The target is a ferritin/DPS domain-containing protein from Bacillota, and the sequence used here may be one domain of it.

Target sequence: MDKNDLINKLNWFYSLELNQVGFYTSQSKDVNDIYIRKVLERVASVEQQHVNNIADFIKELGGKPTVVGDLLAPVSGRIAGKISGWAGIITMLKININLEQKAMADYKNLIVRVGDKDLFDLLWANLVDEDLHAAWFSNKVKELEALEVE

The binder is a helical minibinder of 69 residues.

Starting design: SLRELVKKVKDPEDKKRLEKLADLVEKMEAAGFSDELLKSAAKNYYIAAKGSGVYSQDALDAVKEYIDQ

Computed backbone of the complex, before any changes:
Amino acid sequence: MDKNDLINKLNWFYSLELNQVGFYTSQSKDVNDIYIRKVLERVASVEQQHVNNIADFIKELGGKPTVVGDLLAPVSGRIAGKISGWAGIITMLKININLEQKAMADYKNLIVRVGDKDLFDLLWANLVDEDLHAAWFSNKVKELEALEVE
Amino acid sequence: SLRELVKKVKDPEDKKRLEKLADLVEKMEAAGFSDELLKSAAKNYYIAAKGSGVYSQDALDAVKEYIDQ
């Protein structure tokens, strides 16, 4: 993979992660449940760390961190207004699971093609965080769905 | 193998999650990643997973056993 192709791929992740920061931050402001709000704030903070680390690596390659668009636009319009009640929160968390799973798939596709140890470590750390975020969201959906059925 | 160790995990959602991790480890093996790199990556996963609180102890133990092989 040549350097310019790699920089283009990393700018895709930079943009996705930056969009995720804004998305989760917005959700944290709209959710009534204090515990879920704090988790969303933590997740957004972790995504900001991903953004910063990707940006640093792009610069080391001689590239410029560049936003290539709003990669969440197709799904972000489904969360409108105040997020309240367990049904609204369940819908939000299911969207988040899908976004985390898409990010993981893209990281998995890149990580098997990299030979550089520092790049592997960066991509692996980000992939692990996405996986654990999806696990948390999934466990919470299961918990809330059990409560809603009663 | 990680896949074999994951079979012992009791919680079905933990098991499914770790089966996906095993899929990724096997994909990296097929791509020529060394056992040492895979164990290092699994150790990083274990530390993060333990800190996250999303997994049961037997799920964490399965990953740790893989690391220690």

The site is a largely helical surface bearing aromatic F120, W124 and W136, aliphatic V112, L127, V128, L132 and A135, and polar K108, D131 and N139. Below, residues numbered above 100 belong to the target and all others to the binder. All structures and effects on binding come from computation, not experiment. Each candidate is built from and compared with the reference, the best design so far.

## Candidate 1: Y45G

Y45G is predicted to impair binding severely. In helix 3, Y45 lies against W124 and V128 and hydrogen-bonds to D131. Glycine offers neither ring nor hydroxyl and tends to destabilize helices, which may be why no reliable complex emerges.

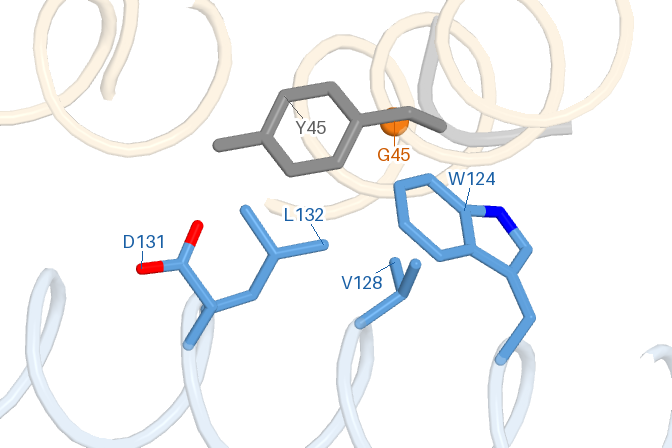
Y45G overlaid on the earlier pose near W124, V128 and D131, with the old side chain gray, the new one orange and target residues blue. Only one of the repeated predictions is pictured each time, with dashes for its possible hydrogen bonds; the text counts only contacts that most of the models share.

## Candidate 2: L24N and Y55T

Should L24N and Y55T be made, recognition is expected to deteriorate sharply. L24, in helix 2, rests on K108, W124 and L127, while loop residue Y55 grazes D131 and L132. The variant's placement is uncertain. Polar asparagine probably suits a greasy patch poorly, but either replacement could be responsible.

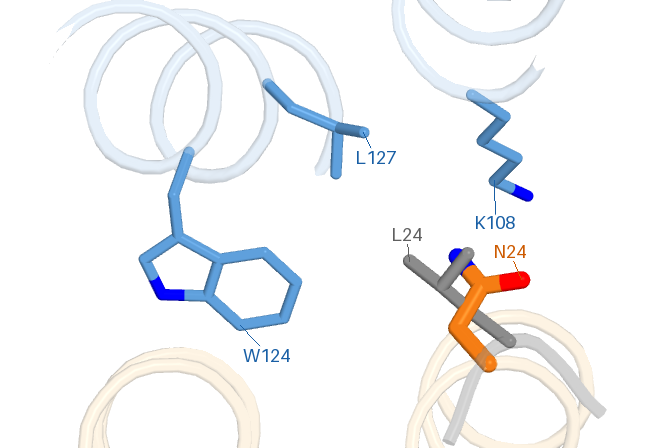
L24N overlaid on the earlier pose near K108, W124 and L127.

## Candidate 3: M28L and V54S

In silico, the M28L/V54S variant's affinity falls far below the reference's. M28, in helix 2, meets F120 and W124. Loop residue V54 sits against A135 and W136, its backbone hydrogen-bonded to N139. Serine gives up nonpolar surface and leucine adds a branch, but their effects cannot be separated, and no dependable pose results.

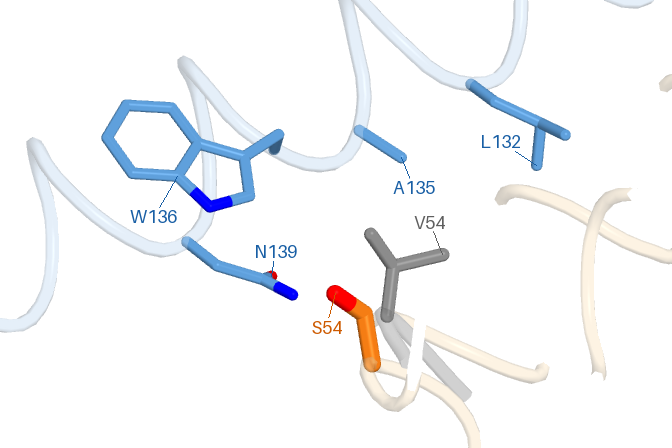
V54S overlaid on the earlier pose near A135, W136 and N139.

## Candidate 4: V54I

Modeled alone, V54I appears to weaken binding greatly. Isoleucine keeps valine's branching and adds just one carbon, yet the binder no longer docks convincingly. The space beside A135 and W136 may be closely matched to valine.

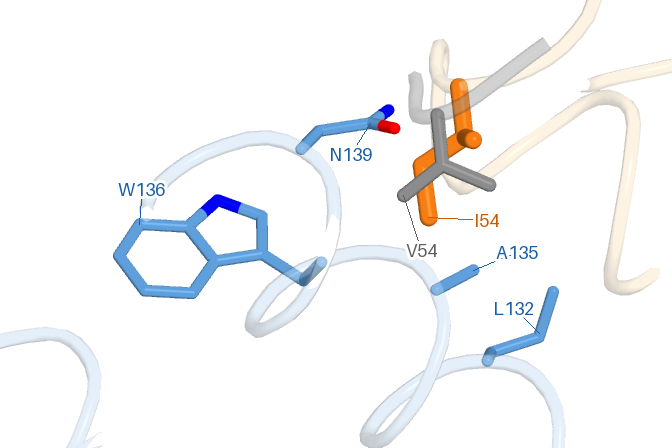
V54I beside A135, W136 and N139.

## Candidate 5: L37M

With L37M, recognition is predicted to deteriorate. L37, in helix 3, leans on F120, whereas methionine finds no lasting contact. Leucine's more compact shape presumably holds it better against the ring.

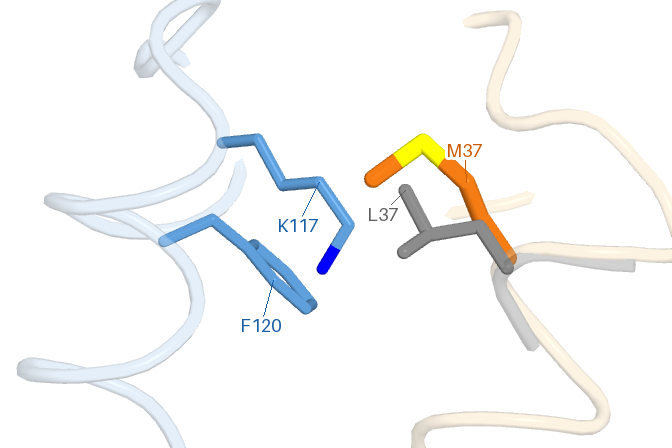
L37M near K117 and F120.

## Candidate 6: M28I and S56N

The computed affinity of the M28I/S56N variant improves on the reference. Isoleucine keeps methionine's contacts with F120 and W124, loop position 56 has no steady partner either way, and A41 loses touch with F120. These contacts do not explain the gain. Both replacements enter the reference.

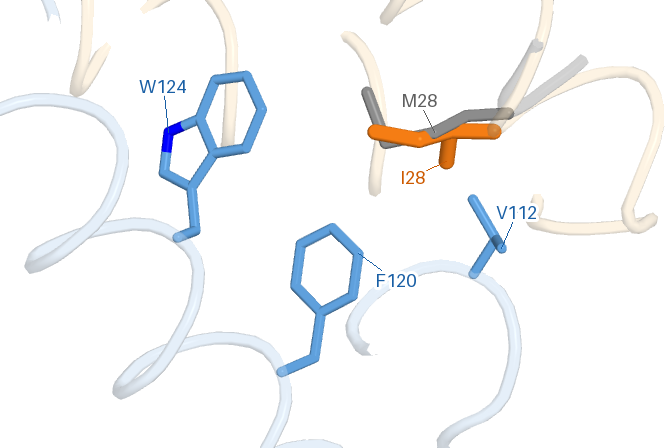
M28I near V112, F120 and W124.

## Candidate 7: L5A

L5A appears to enhance binding in the model and is carried forward. Neither residue at this helix 1 position holds a contact with the target, and a hydrogen bond from K27 to N109 disappears. Any benefit is presumably indirect.

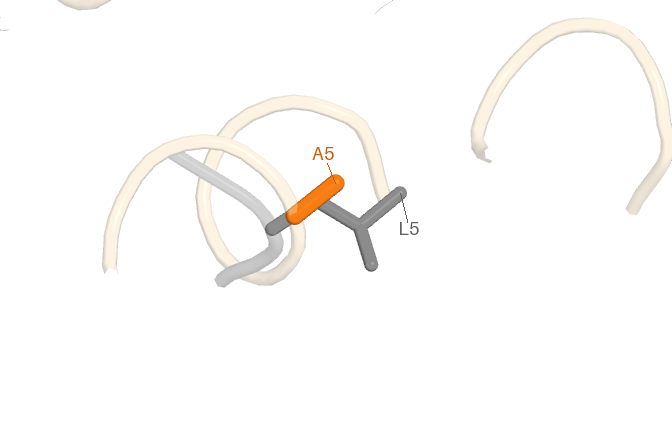
L5A, with no target residue close enough to draw.

## Candidate 8: Y55L

Should Y55L be made, predicted recognition drops steeply. Leucine gives up tyrosine's light touch on D131 and L132. Although L21 gains W124, Y45 leaves it, and R17 loses its hydrogen bonds to N139 and the A135 backbone. The tyrosine may help position its neighbors.

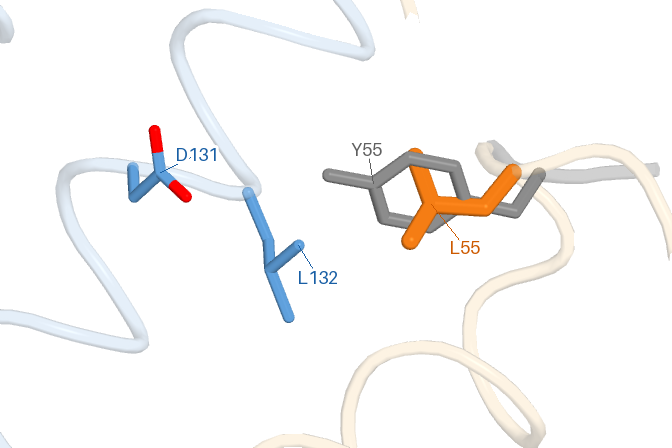
Y55L near D131 and L132.

## Candidate 9: P12E and R17V

In silico, affinity declines sharply with P12E and R17V, both in helix 2. P12 has no steady partner, but R17 lies along A135 and hydrogen-bonds to its backbone and to N139. Valine's side chain cannot make these bonds, a plausible reason for the unresolved pose, though losing proline may also matter.

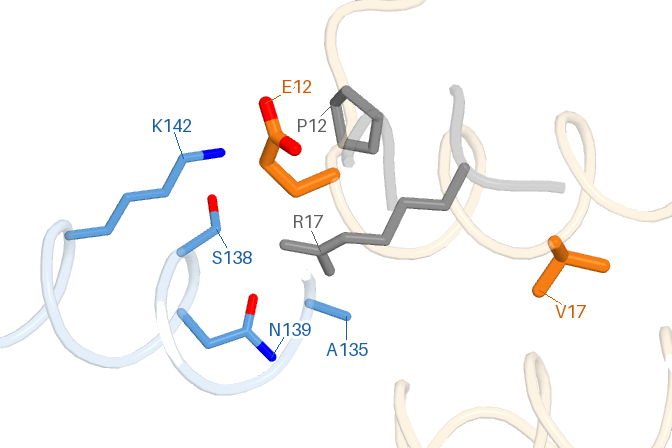
R17V and P12E overlaid on the earlier pose near A135, S138, N139 and K142.

## Candidate 10: E13D and V54Y

Together, E13D and V54Y are modeled to impair binding severely. In helix 2, the shorter aspartate keeps E13's salt bridge to K142 but not its packing. Tyrosine touches A135 and N139, giving up W136 and the backbone hydrogen bond. Elsewhere L21 gains W124, but R17 loses its bond to A135, K27 leaves V112 and A49 leaves L132. The large ring may displace the loop, though its share of the loss is unknown.

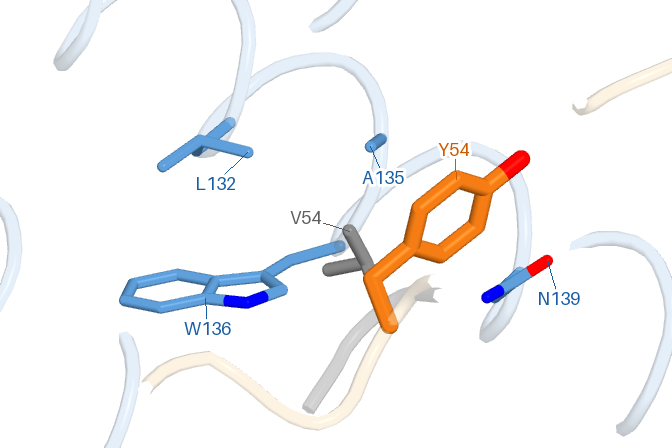
V54Y near A135, W136 and N139.

## Candidate 11: E13D and L24A

If E13D is paired with L24A, recognition is expected to suffer greatly. No trustworthy pose emerges. Alanine is probably too short to cover K108, W124 and L127, but the aspartate facing K142 could contribute too.

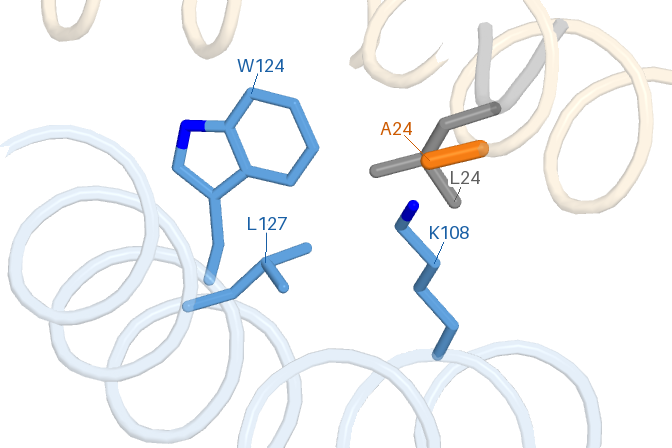
L24A near K108, W124 and L127.

## Candidate 12: A49Y

The A49Y variant's computed affinity is far below the reference's. Both residues at this helix 3 position contact L132, but with tyrosine, Y45 parts from W124 and K27 from V112. The added bulk seems to push the surfaces out of register.

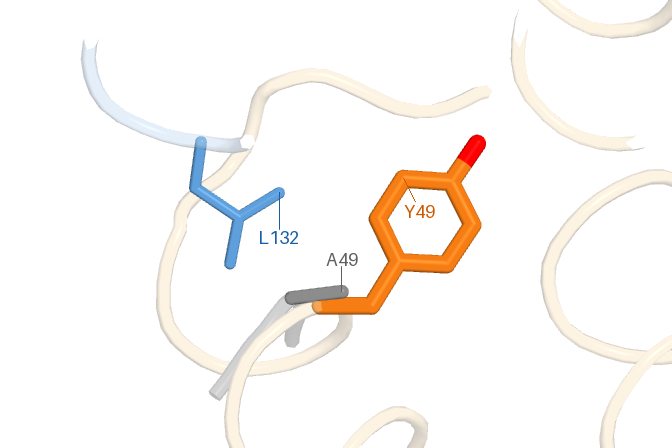
A49Y beside L132.

## Candidate 13: L24I

L24I appears to weaken binding greatly in the model. Isoleucine retains K108 and W124 but misses L127, and a new contact between L21 and W124 does not compensate. The two side chains are isomers, so the branch point probably matters more than hydrophobicity alone.

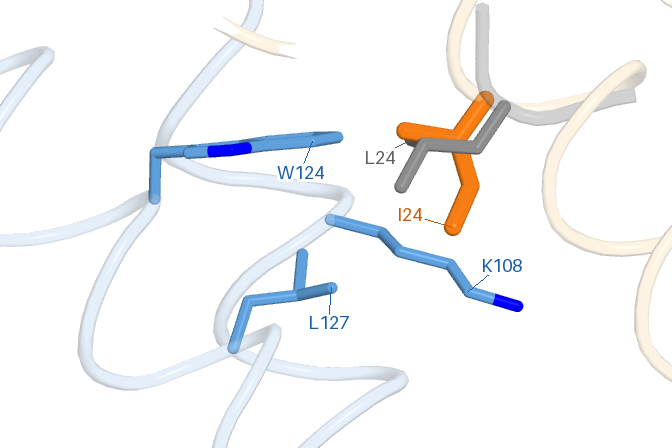
L24I near K108, W124 and L127.

## Candidate 14: I28M and N44K

Should I28M and N44K be made, recognition is predicted to improve. The restored methionine still meets F120 and W124. In helix 3, N44 only brushes W124, whereas lysine lies against it and forms a salt bridge with D121, despite the like charge of nearby K117. A41 regains F120, and K27 loses V112. Lysine's new contacts offer a likely explanation, although it is not tested alone. Both replacements are kept.

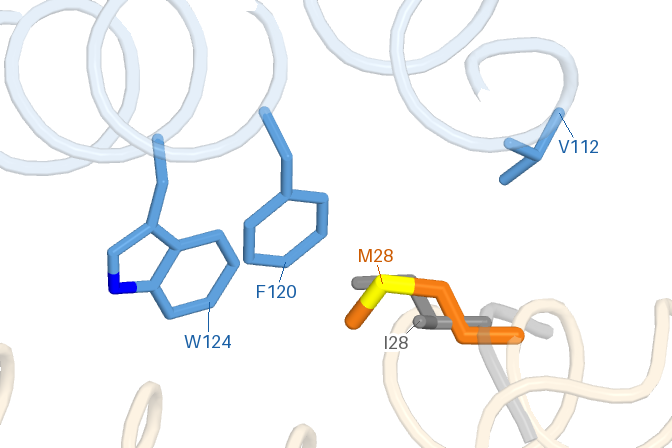
I28M near V112, F120 and W124.

## Candidate 15: A48Y and V54L

In silico, the A48Y/V54L variant's affinity drops far below the reference's. A48, in helix 3, skims V128 and L132, while V54 fits against A135 and W136. Both replacements add bulk, so crowding at either could explain why the pose becomes uncertain.

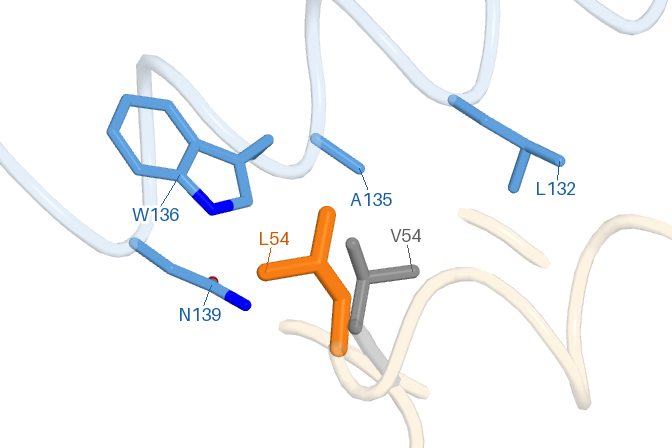
V54L overlaid on the earlier pose near L132, A135, W136 and N139.

## Candidate 16: A41L

A41L is modeled to impair binding severely. Leucine preserves this helix 3 position's packing against F120 and W124 and its backbone hydrogen bond to W124. However, while K27 regains V112, L37 loses F120 and A49 loses L132. A larger side chain probably props the helix away from the target.

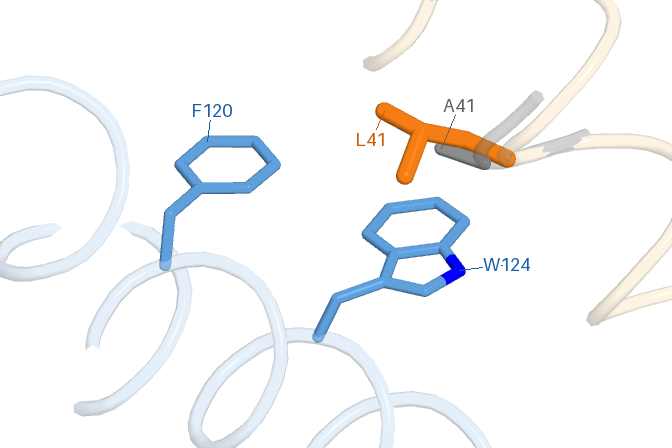
A41L beside F120 and W124.

## Candidate 17: D11G and R17F

With D11G and R17F, recognition is expected to deteriorate sharply. Loop position 11 has no steady partner before or after. Phenylalanine spreads over A134, A135 and S138 but cannot hydrogen-bond to N139, and K44 loses W124 while A49 loses L132. Extra packing seems a poor substitute for the polar link, though glycine's effect is not isolated.

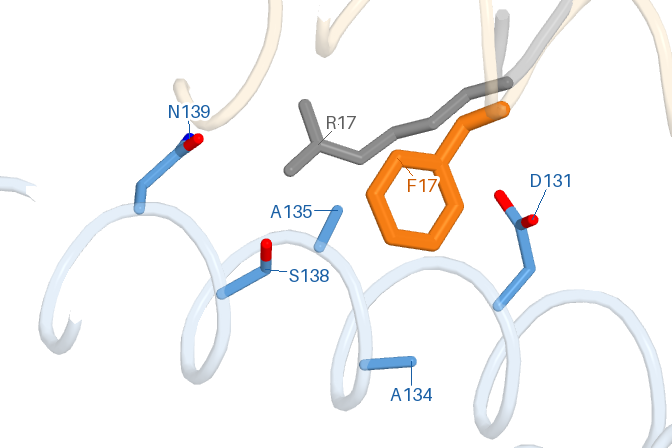
R17F near A134, A135, S138 and N139.

## Candidate 18: L24V and K44R

The computed affinity of the L24V/K44R variant declines steeply. Valine, like isoleucine, keeps K108 and W124 but misses L127. Arginine stays on W124 without the D121 salt bridge, and Y45 loses W124. Either replacement could account for the decline.

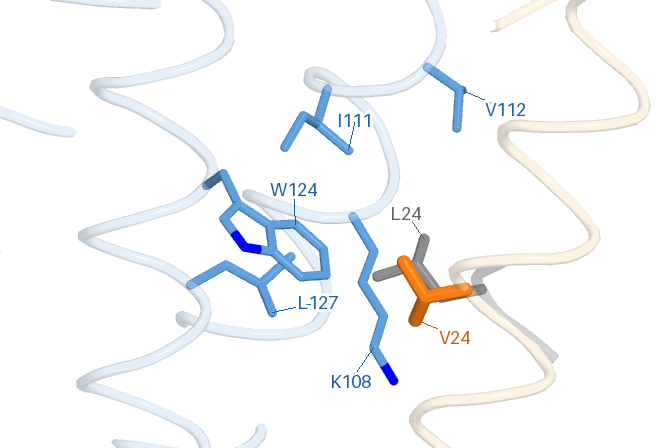
L24V near K108, W124 and L127.

## What the target favors

The best design is candidate 14, which differs from the start by L5A, N44K and S56N. Its interface is modeled with confidence, and its predicted binding is far better than the starting design's.

Final design: SLREAVKKVKDPEDKKRLEKLADLVEKMEAAGFSDELLKSAAKKYYIAAKGSGVYNQDALDAVKEYIDQ

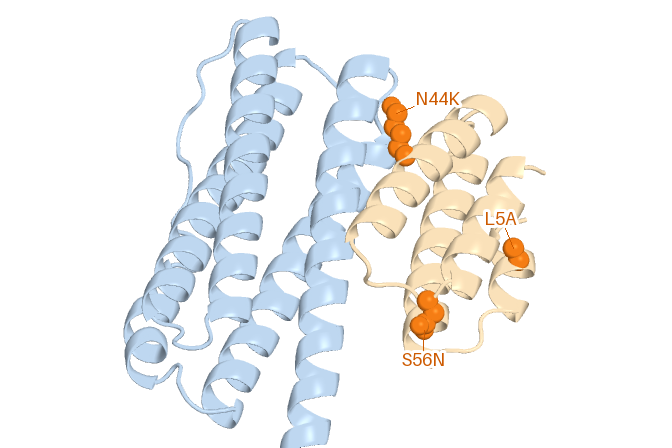
The final complex, with the target pale blue, the binder pale orange and side chains that differ from the start as orange spheres.

The predictions favor a closely fitted nonpolar surface around the target's F120 and W124, supplied by L21, L24, M28, F33, L37 and A41. Leucine is preferred at 24, where it reaches L127, and at 37, while methionine and isoleucine both appear in improved designs at 28. Small side chains suit the close approaches: alanine at 41 and 49, and valine at 54 against A135 and W136.

The favored polar contacts come with packing. Y45 covers W124 and V128 while bonding to D131, K44 lies on W124 while pairing with D121, and R17 rests on A135 while bonding to N139. Y55 is worth keeping despite its slight contact.

The models argue against adding bulk at 41, 49 or 54, shortening or rebranching L24, and removing the hydrogen-bonding groups at 17 and 45. On this surface, even a conservative replacement can carry a large predicted cost.